# Shaping a minibinder for a PIN domain protein

The binder covers a mostly helical surface on a PIN domain-containing protein from Actinomycetes, where hydrophobic side chains lie among charged ones. All structures and binding effects here are computed rather than measured, and may be mistaken.

Target: MTQRVLVDANVLFAKTTMDWLFLLRCDNPGMFQLCATEDILAEVLANMRKKHPTAPGHVTRHRADLMRTFLDEILDDYSGDLSFTGNDPDDYHVHAAAVTCRADLLLTQNDPADFTRNPDEEVYEIIAPDEFFCLVAQSNPMCLRPIVERQLEYWQKRPRYLQLDDALTTAGCPAFGLRFREELQRLAFD

Starting 63-residue binder, the first running best: DDEDDYMPNRLLFELYWKESGKKDFKEVVKSFVDEYDFDDIDHLLKVLAFDNLDEMYKHFKRQ

Modelled complex:
């Protein structure tokens, strides 16, 4: 059965985690589906504007277009007034969305305690991108080489981005960064 | 602005070309620029990391 993944805004906001999430989704049809809400998308765009307040309008438009294209579902609604034991009321909507859509996984960089005091009692499992990306690579190891080759081809023309494994580590994905480096080494010896 | 240089934009264009039904590559590129609010073809080439339209065409035809 295809895994349903509810994606928190902080995963979509960071360029590195968003890029890898969408690339892995596209090369693994039927393995998992990506779900979000209009409120999650709005949070991403608001954070982008706060970071770059004078950027042209197309910058946020382009991010929205990518998210709407590569997320499998943007939920119409989620329940209000659900039981919520998390430490951060600003994360209620993410918890509620995960419950409402019956997500198997909640993909986030946040501490599980932000969403629930009792993670083992929730219908969803909380997972960080580092672990999730490693699980996808374990499930389909053959998907990595084509993605790594496309990443190298794209970024080799952008010298400030040549340190792709460092970008993964900086984005909170050190274990997946090691897996990327291993694949890069295999390409160099082939 | 470098804030719109996301690798998945290449996948977005690939999907757009496949779904558009248009067969002339340059016309598909112009349509994509207008649809997704790029400033011009040169802006799109920079975001997709291609030196020119010929390189872009060869890339997507190969895919």
């Amino acid at each position: 059965m295809t895994q349903r993944v509810l994606v928190d805004a902080n995963v979509l906001f960071a360029k590195t985690t968003m890029d890898w999430l969408f690339l892995l989704r596209c090369d693994n049809p039927g393995m998992f589906q990506l779900c979000a809400t209009e409120d999650i998308l709005a949070e991403v765009l608001a954070n982008m504007r706060k970071k770059h307040p004078t950027a042209p309008g197309h910058v946020t438009r382009h991010r929205a277009d990518l998210m709407r294209t590569f997320l499998d579902e943007i939920l119409d609604d989620y329940s209000g007034d659900l039981s919520f034991t998390g430490n951060d009321p600003d994360d209620y909507h993410v918890h509620a969305a995960a419950v409402t859509c019956r997500a198997d996984l909640l993909l986030t960089q946040n501490d599980p305690a932000d969403f629930t005091r009792n993670p083992d009692e929730e219908v969803y499992e909380i997972i960080a991108p580092d672990e999730f990306f490693c699980l996808v690579a374990q499930s389909n190891p053959m998907c990595l080489r084509p993605i790594v080759e496309r990443q190298l081809e794209y970024w080799q023309k952008r010298p400030r981005y040549l340190q792709l494994d460092d970008a993964l580590t900086t984005a909170g994905c050190p274990a997946f960064g090691l897996r990327f480096r291993e694949e890069l080494q295999r390409l160099a010896f082939d | 602005d470098d804030e719109d240089d996301y690798m998945p934009n290449r996948l977005l264009f690939e999907l757009y070309w496949k779904e558009s039904g248009k067969k002339d590559f340059k016309e598909v590129v112009k349509s994509f620029v207008d649809e997704y609010d790029f400033d011009d073809i040169d802006h799109l080439l920079k975001v997709l990391a291609f030196d020119n339209l010929d390189e872009m065409y060869k890339h997507f035809k190969r895919q």

Every replacement is in the binder.

## E3V and H43A

Q: Loop residue E3 has no steady partner, while H43 in helix 3 rests on target H58. What's the likely effect of E3V with H43A?

A: Likely a large loss in binding, with no reliable pose. Alanine may be too short to reach H58, though either replacement could be responsible.

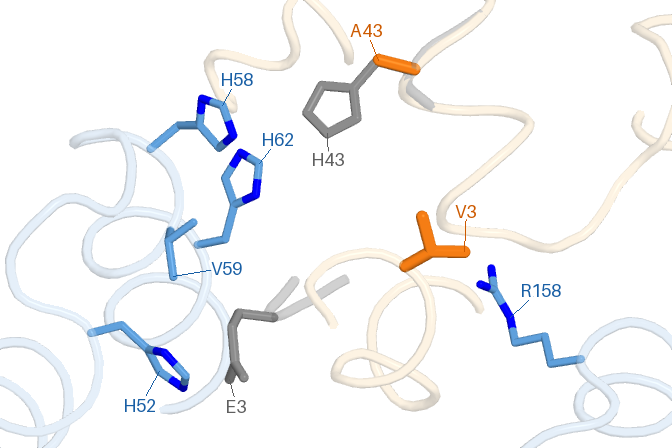
E3V and H43A overlaid on the earlier pose near target H52, H58 and V59, with old side chains gray, new ones orange and target residues blue. Each close-up shows one of several predicted models, with close polar atoms joined by dashes; the text follows the consensus of the predictions, so the two can differ.

## D1R and F38Q

Q: In the binder's loops, D1 has no lasting contact and F38 leans on target H62. Does the D1R, F38Q design gain or lose affinity?

A: It is predicted to lose much affinity, and its placement becomes uncertain. Losing the aromatic ring beside H62 is one possible cause.

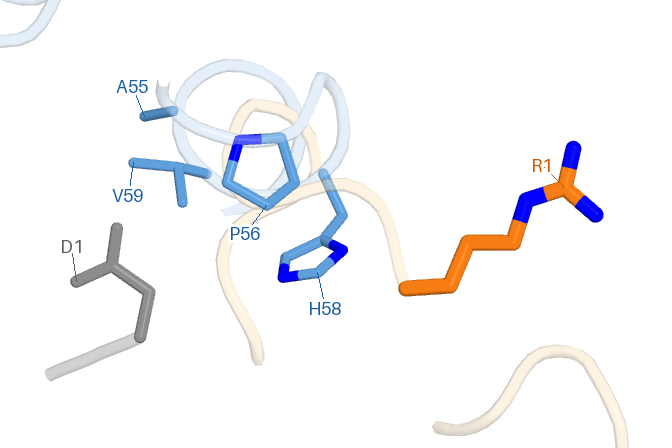
D1R overlaid on the earlier pose near target A55, P56 and H58.

## R10Q and A49L

Q: R10 in helix 1 and A49 in a loop both touch target Y154. With R10Q and A49L, does the binder hold on more tightly?

A: Seemingly not; its predicted grip loosens sharply. No dependable pose emerges, but leucine may crowd a spot that fits alanine.

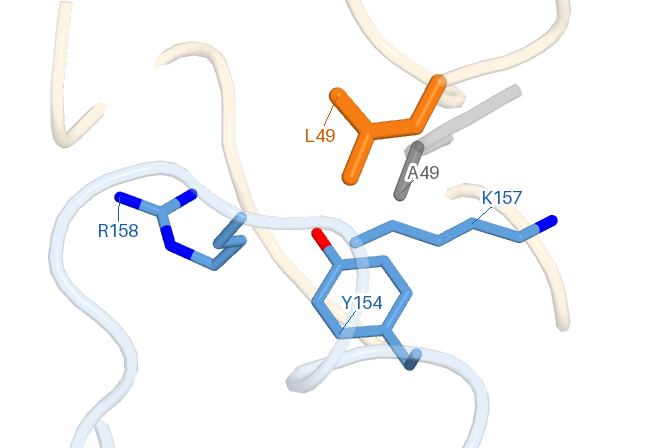
A49L beside target Y154, K157 and R158.

## L11K and D51N

Q: L11 in helix 1 meets target L23, C26 and F70; loop residue D51 forms a salt bridge with target K157. Is binding worse after L11K and D51N?

A: Yes, it is modelled as worse. K11 no longer reaches L23, and N51 loses the bridge. Both a charge in a greasy patch and a broken ion pair plausibly cost something.

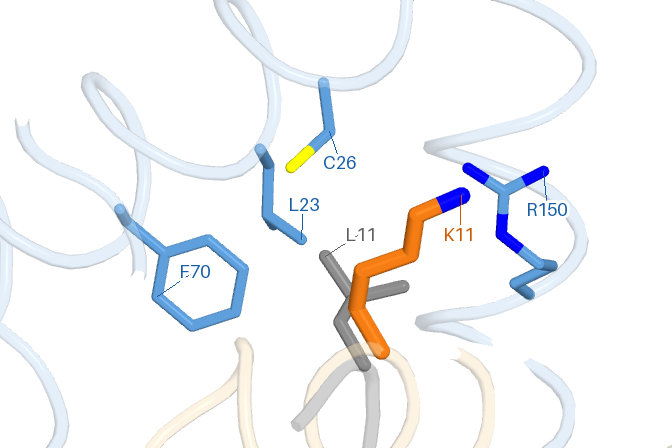
L11K among target L23, C26 and F70.

## P8L and D39K

Q: P8 in helix 1 touches target D19, F22 and F70, while loop residue D39 grazes target H58. True or false: P8L with D39K would favor binding?

A: True, by prediction. L8 keeps D19 and F22 and trades F70 for M18 and L23; K39 has no steady partner. Leucine probably fills this hydrophobic patch better, although its effect is not isolated. This design becomes the running best, carrying both replacements forward.

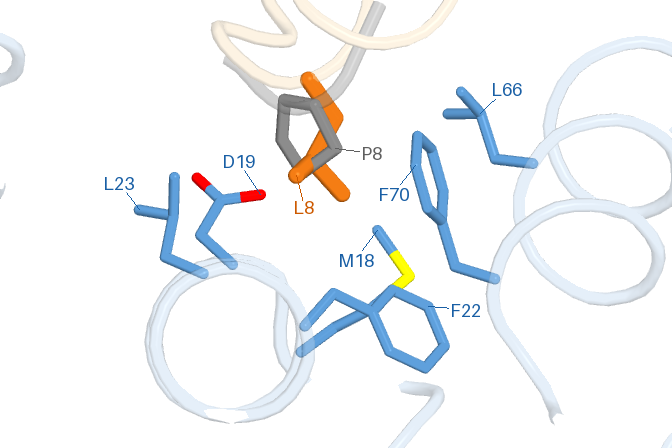
P8L among target M18, D19, F22 and L23.

## D2N and D5E

Q: In the opening loop, D2 has a backbone hydrogen bond with target K15; D5 hydrogen-bonds to target Y154, touches W155 and pairs with R158. What's the likely effect of D2N with D5E?

A: Likely a loss in binding. N2 keeps its bond. E5 retains the R158 salt bridge but swaps Y154 and W155 for a backbone bond with K15, suggesting that aspartate's shorter reach fits better.

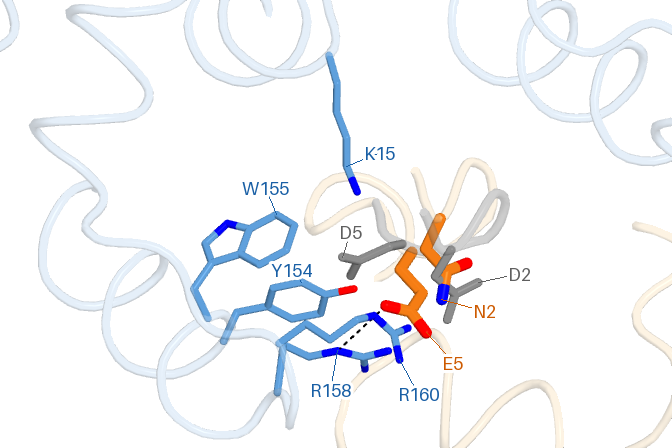
D2N and D5E near target K15, Y154, W155 and R158.

## E3K and N9S

Q: E3 now hydrogen-bonds to target H52, and N9 in helix 1 to target H62. Do E3K and N9S raise or lower affinity?

A: Predicted affinity falls steeply, and the pose is unresolved. Lysine may be unwelcome near this largely basic region, and serine may fall short of H62.

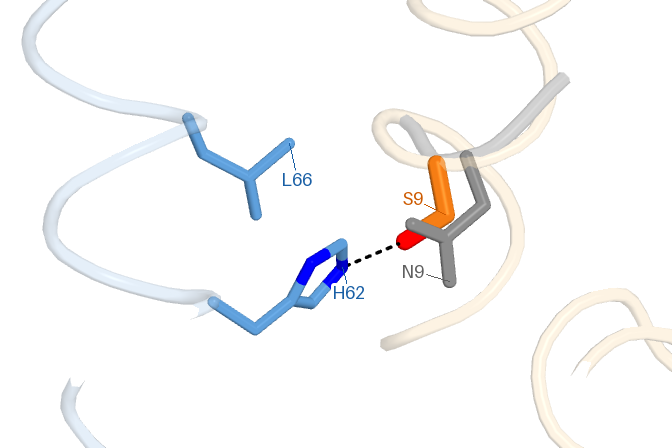
N9S beside target H62 and L66.

## L15G and H59S

Q: Binder L15 in helix 1 lies against target F70, and binder H59 in helix 4 brushes target E153. Do L15G and H59S tighten the hold?

A: Seemingly not; the modelled grip is far looser. Neither new residue keeps a steady contact. Glycine removes a hydrophobic side chain and may also destabilize the helix.

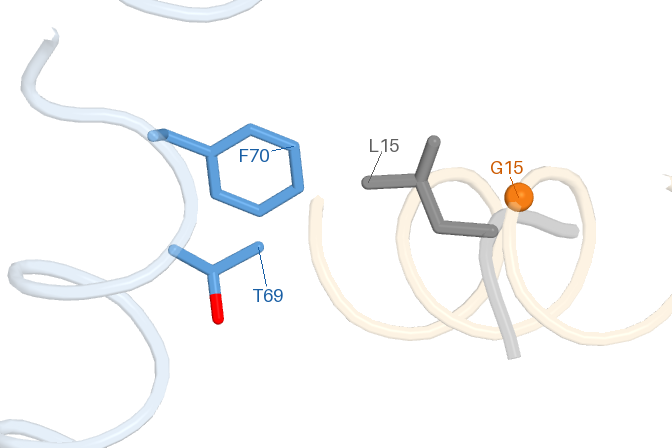
L15G near target T69 and F70.

## R10E and R62K

Q: Binder R10 touches target Y154 and now pairs with E153, which binder R62 in helix 4 just reaches. Is this a worse binder after R10E and R62K?

A: Yes, it is expected to bind worse. E10 stays on Y154 and pairs with target K157 instead, while K62 makes no lasting contact. The new bridge apparently fails to compensate for leaving E153.

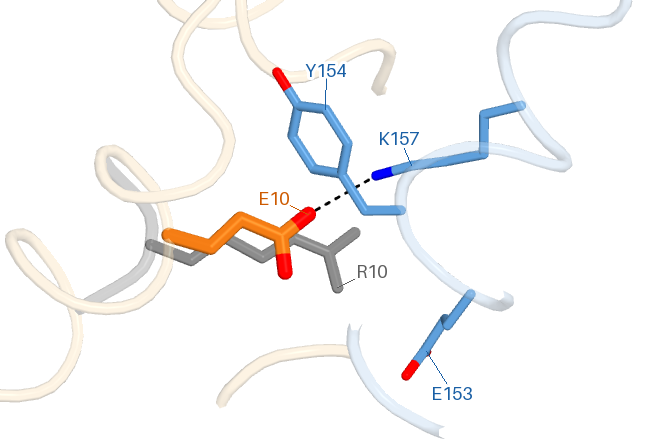
R10E beside target E153, Y154 and K157.

## Y6N and Y36V

Q: Loop residue Y6 nestles among target K15, M18, H62, L66 and R63, hydrogen-bonding to the last. Y36 in helix 2 touches target H62 and D65. True or false: Y6N with Y36V would favor binding?

A: False; the pair is predicted to disfavor it strongly. N6 keeps K15 and hydrogen-bonds to target D19 and Y154, while V36 only skims H62. Smaller side chains probably cannot cover what the rings did.

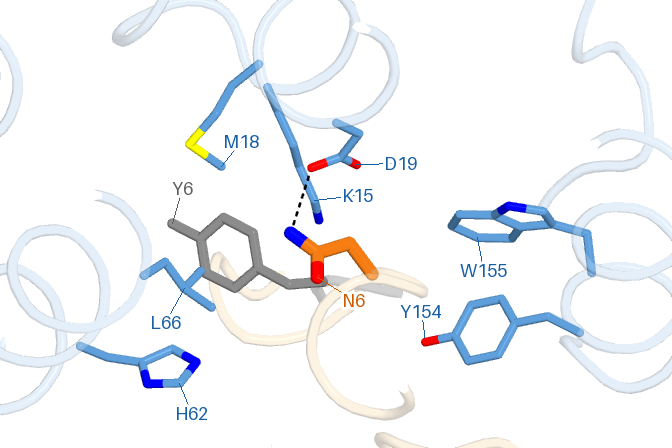
Y6N among target K15, M18, D19 and Y154.

## L8F and A49R

Q: Binder L8 sits on target M18, D19, F22 and L23, and binder A49 on target Y154 and K157. What's the likely effect of L8F with A49R?

A: Likely a large loss in binding, without a trustworthy pose. Phenylalanine may overfill the patch, or arginine may bring bulk and positive charge too near K157.

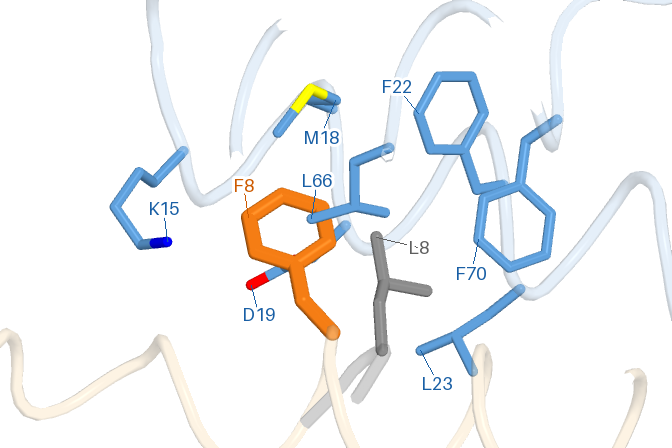
L8F among target M18, D19, F22 and L23.

## L48I and A49V

Q: L48 in helix 3 grazes target Y154, and A49 rests on Y154 and K157. Does the L48I, A49V design gain or lose affinity?

A: It loses a great deal of computed affinity. V49 keeps both partners and I48 has no steady one, so contacts hardly explain the drop. Branching close to the backbone might strain this turn.

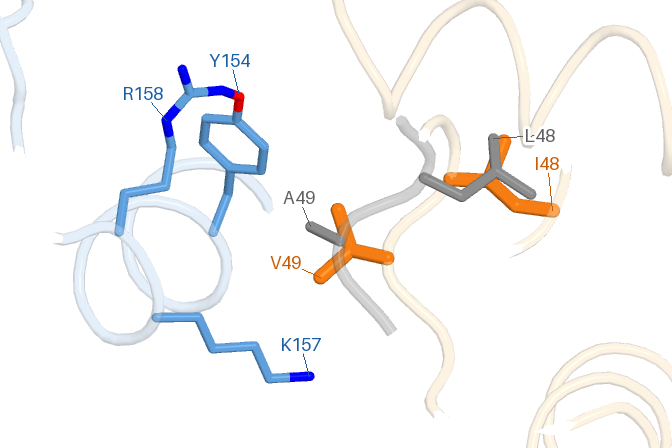
L48I and A49V near target Y154, K157 and R158.

## N9F and H59Y

Q: Binder N9 hydrogen-bonds to target H62, and binder H59 lightly touches target E153. Does the N9F, H59Y design hold on more tightly?

A: Seemingly yes, in the model. F9 lies against target H62 and L66, and binder Y59 settles onto E153. The larger rings plausibly bury more surface, but the credit cannot be divided. Both replacements stay in the new running best.

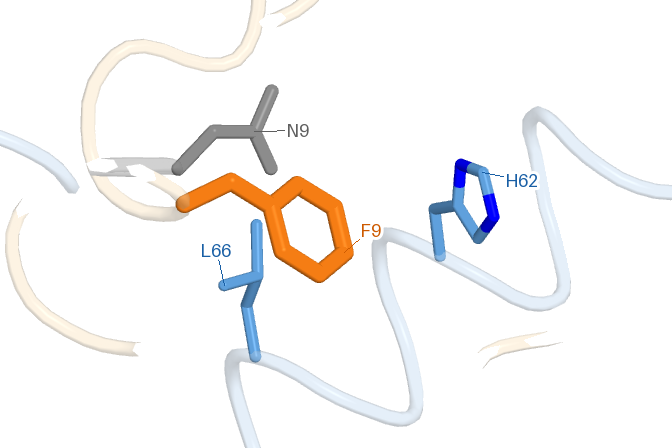
N9F against target H62 and L66.

## D5Q and Y6M

Q: Binder D5 engages target K15, W155 and R158. Binder Y6 touches target K15, H62, R63 and L66, with hydrogen bonds to V59, R63 and Y154. Is binding worse after D5Q and Y6M?

A: Yes, far worse by prediction. The binder shifts, leaving Q5 on L66 and M6 on Y154. The lost charge and ring probably helped position this loop.

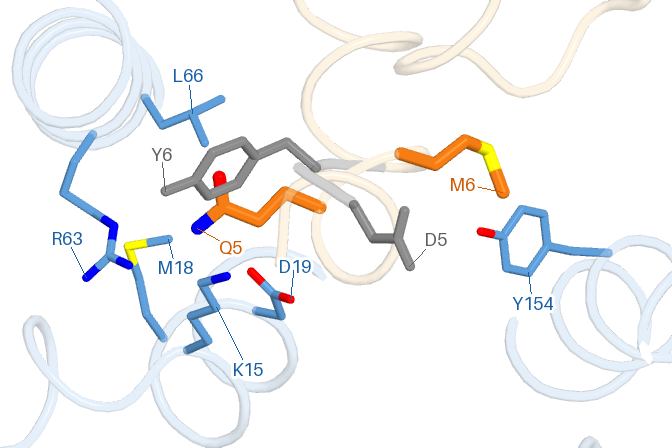
D5Q and Y6M near target K15, R63, L66 and Y154, with the old binder overlaid on the new pose.

## L12Y and L48F

Q: L12 in helix 1 meets target F70, while L48 has only a glancing contact with target Y154. True or false: L12Y with L48F would favor binding?

A: False; modelled binding suffers greatly. Y12 touches target T69 instead, and F48 gains nothing. Binder D5 also ends up near the like charge of target D19, so the added bulk may disturb the fit.

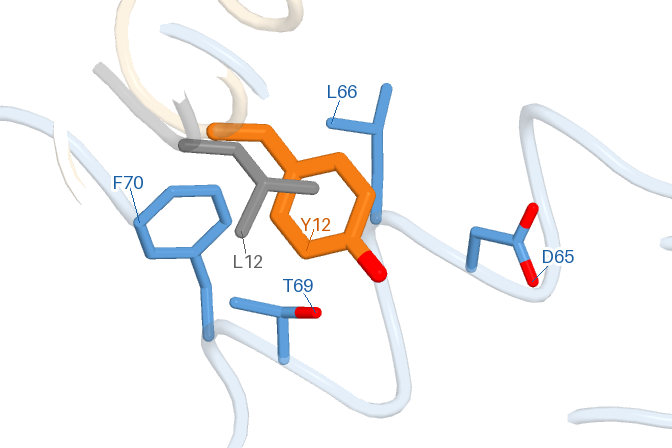
L12Y near target T69 and F70.

## Y36Q and Y59R

Q: Binder Y36 rests on target D65 and has a backbone bond with H62; binder Y59 leans on target E153. What's the likely effect of Y36Q with Y59R?

A: Likely a loss in binding. Q36 merely brushes target R61, H62 and D65. R59 forms a salt bridge with E153 but approaches target R150, whose repulsion may offset it.

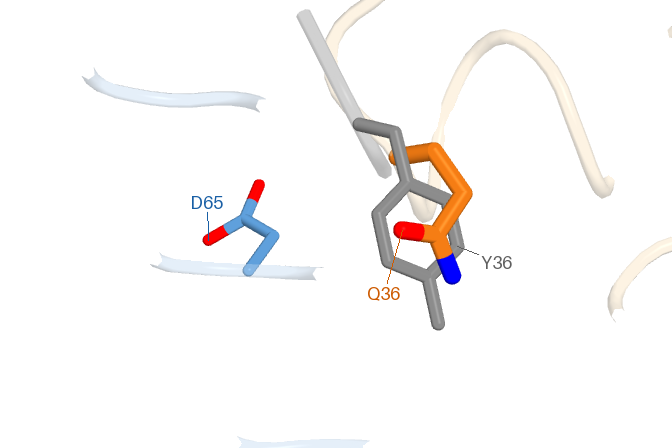
Y36Q beside target D65.

## M7E and V47I

Q: M7 in helix 1 spans target D19, L23, R150, Q151 and Y154. V47 in helix 3 bonds to Y154 through its backbone. Do M7E and V47I raise or lower affinity?

A: They lower predicted affinity. I47 keeps its bond, while E7 hydrogen-bonds to Q151 but loses D19 and R150. A carboxylate probably suits this partly greasy site less than methionine does.

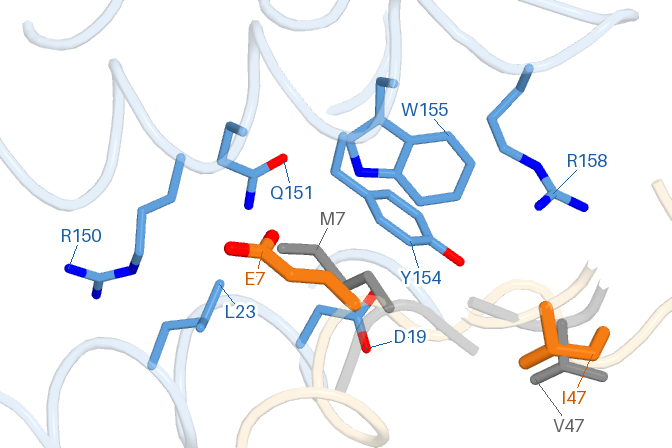
M7E and V47I near target L23, Q151 and Y154.

## What this target wants

The best design overall carries P8L, N9F, D39K and H59Y. It is predicted to bind far better than the start, with a confidently modelled interface.

Final binder: DDEDDYMLFRLLFELYWKESGKKDFKEVVKSFVDEYDFKDIDHLLKVLAFDNLDEMYKYFKRQ

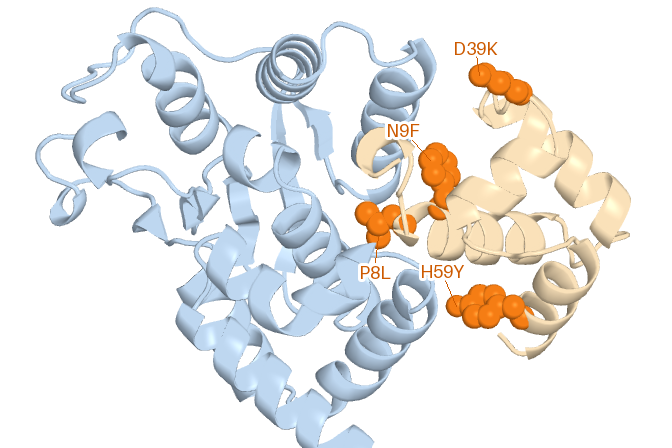
The final complex, with the target pale blue, the binder pale orange and side chains that differ from the start as orange spheres.

Because replacements come in pairs, individual preferences are inferences. The predictions favor a hydrophobic face on helix 1: M7 by target L23 and Y154, L8 on M18 and F22, F9 on H62 and L66, and L11 and L12 on F70. Just before it, they favor a short acid at binder position 5, facing target R158, and tyrosine at 6, by target R63.

Around the edge, they favor aromatic residues at binder positions 36, 38 and 59, little alanine at 49, and a salt bridge from binder D51 to target K157. They discourage charges at 7 and 11, extra bulk at 12 and 49, glycine at 15, and giving up the rings at 6 and 36.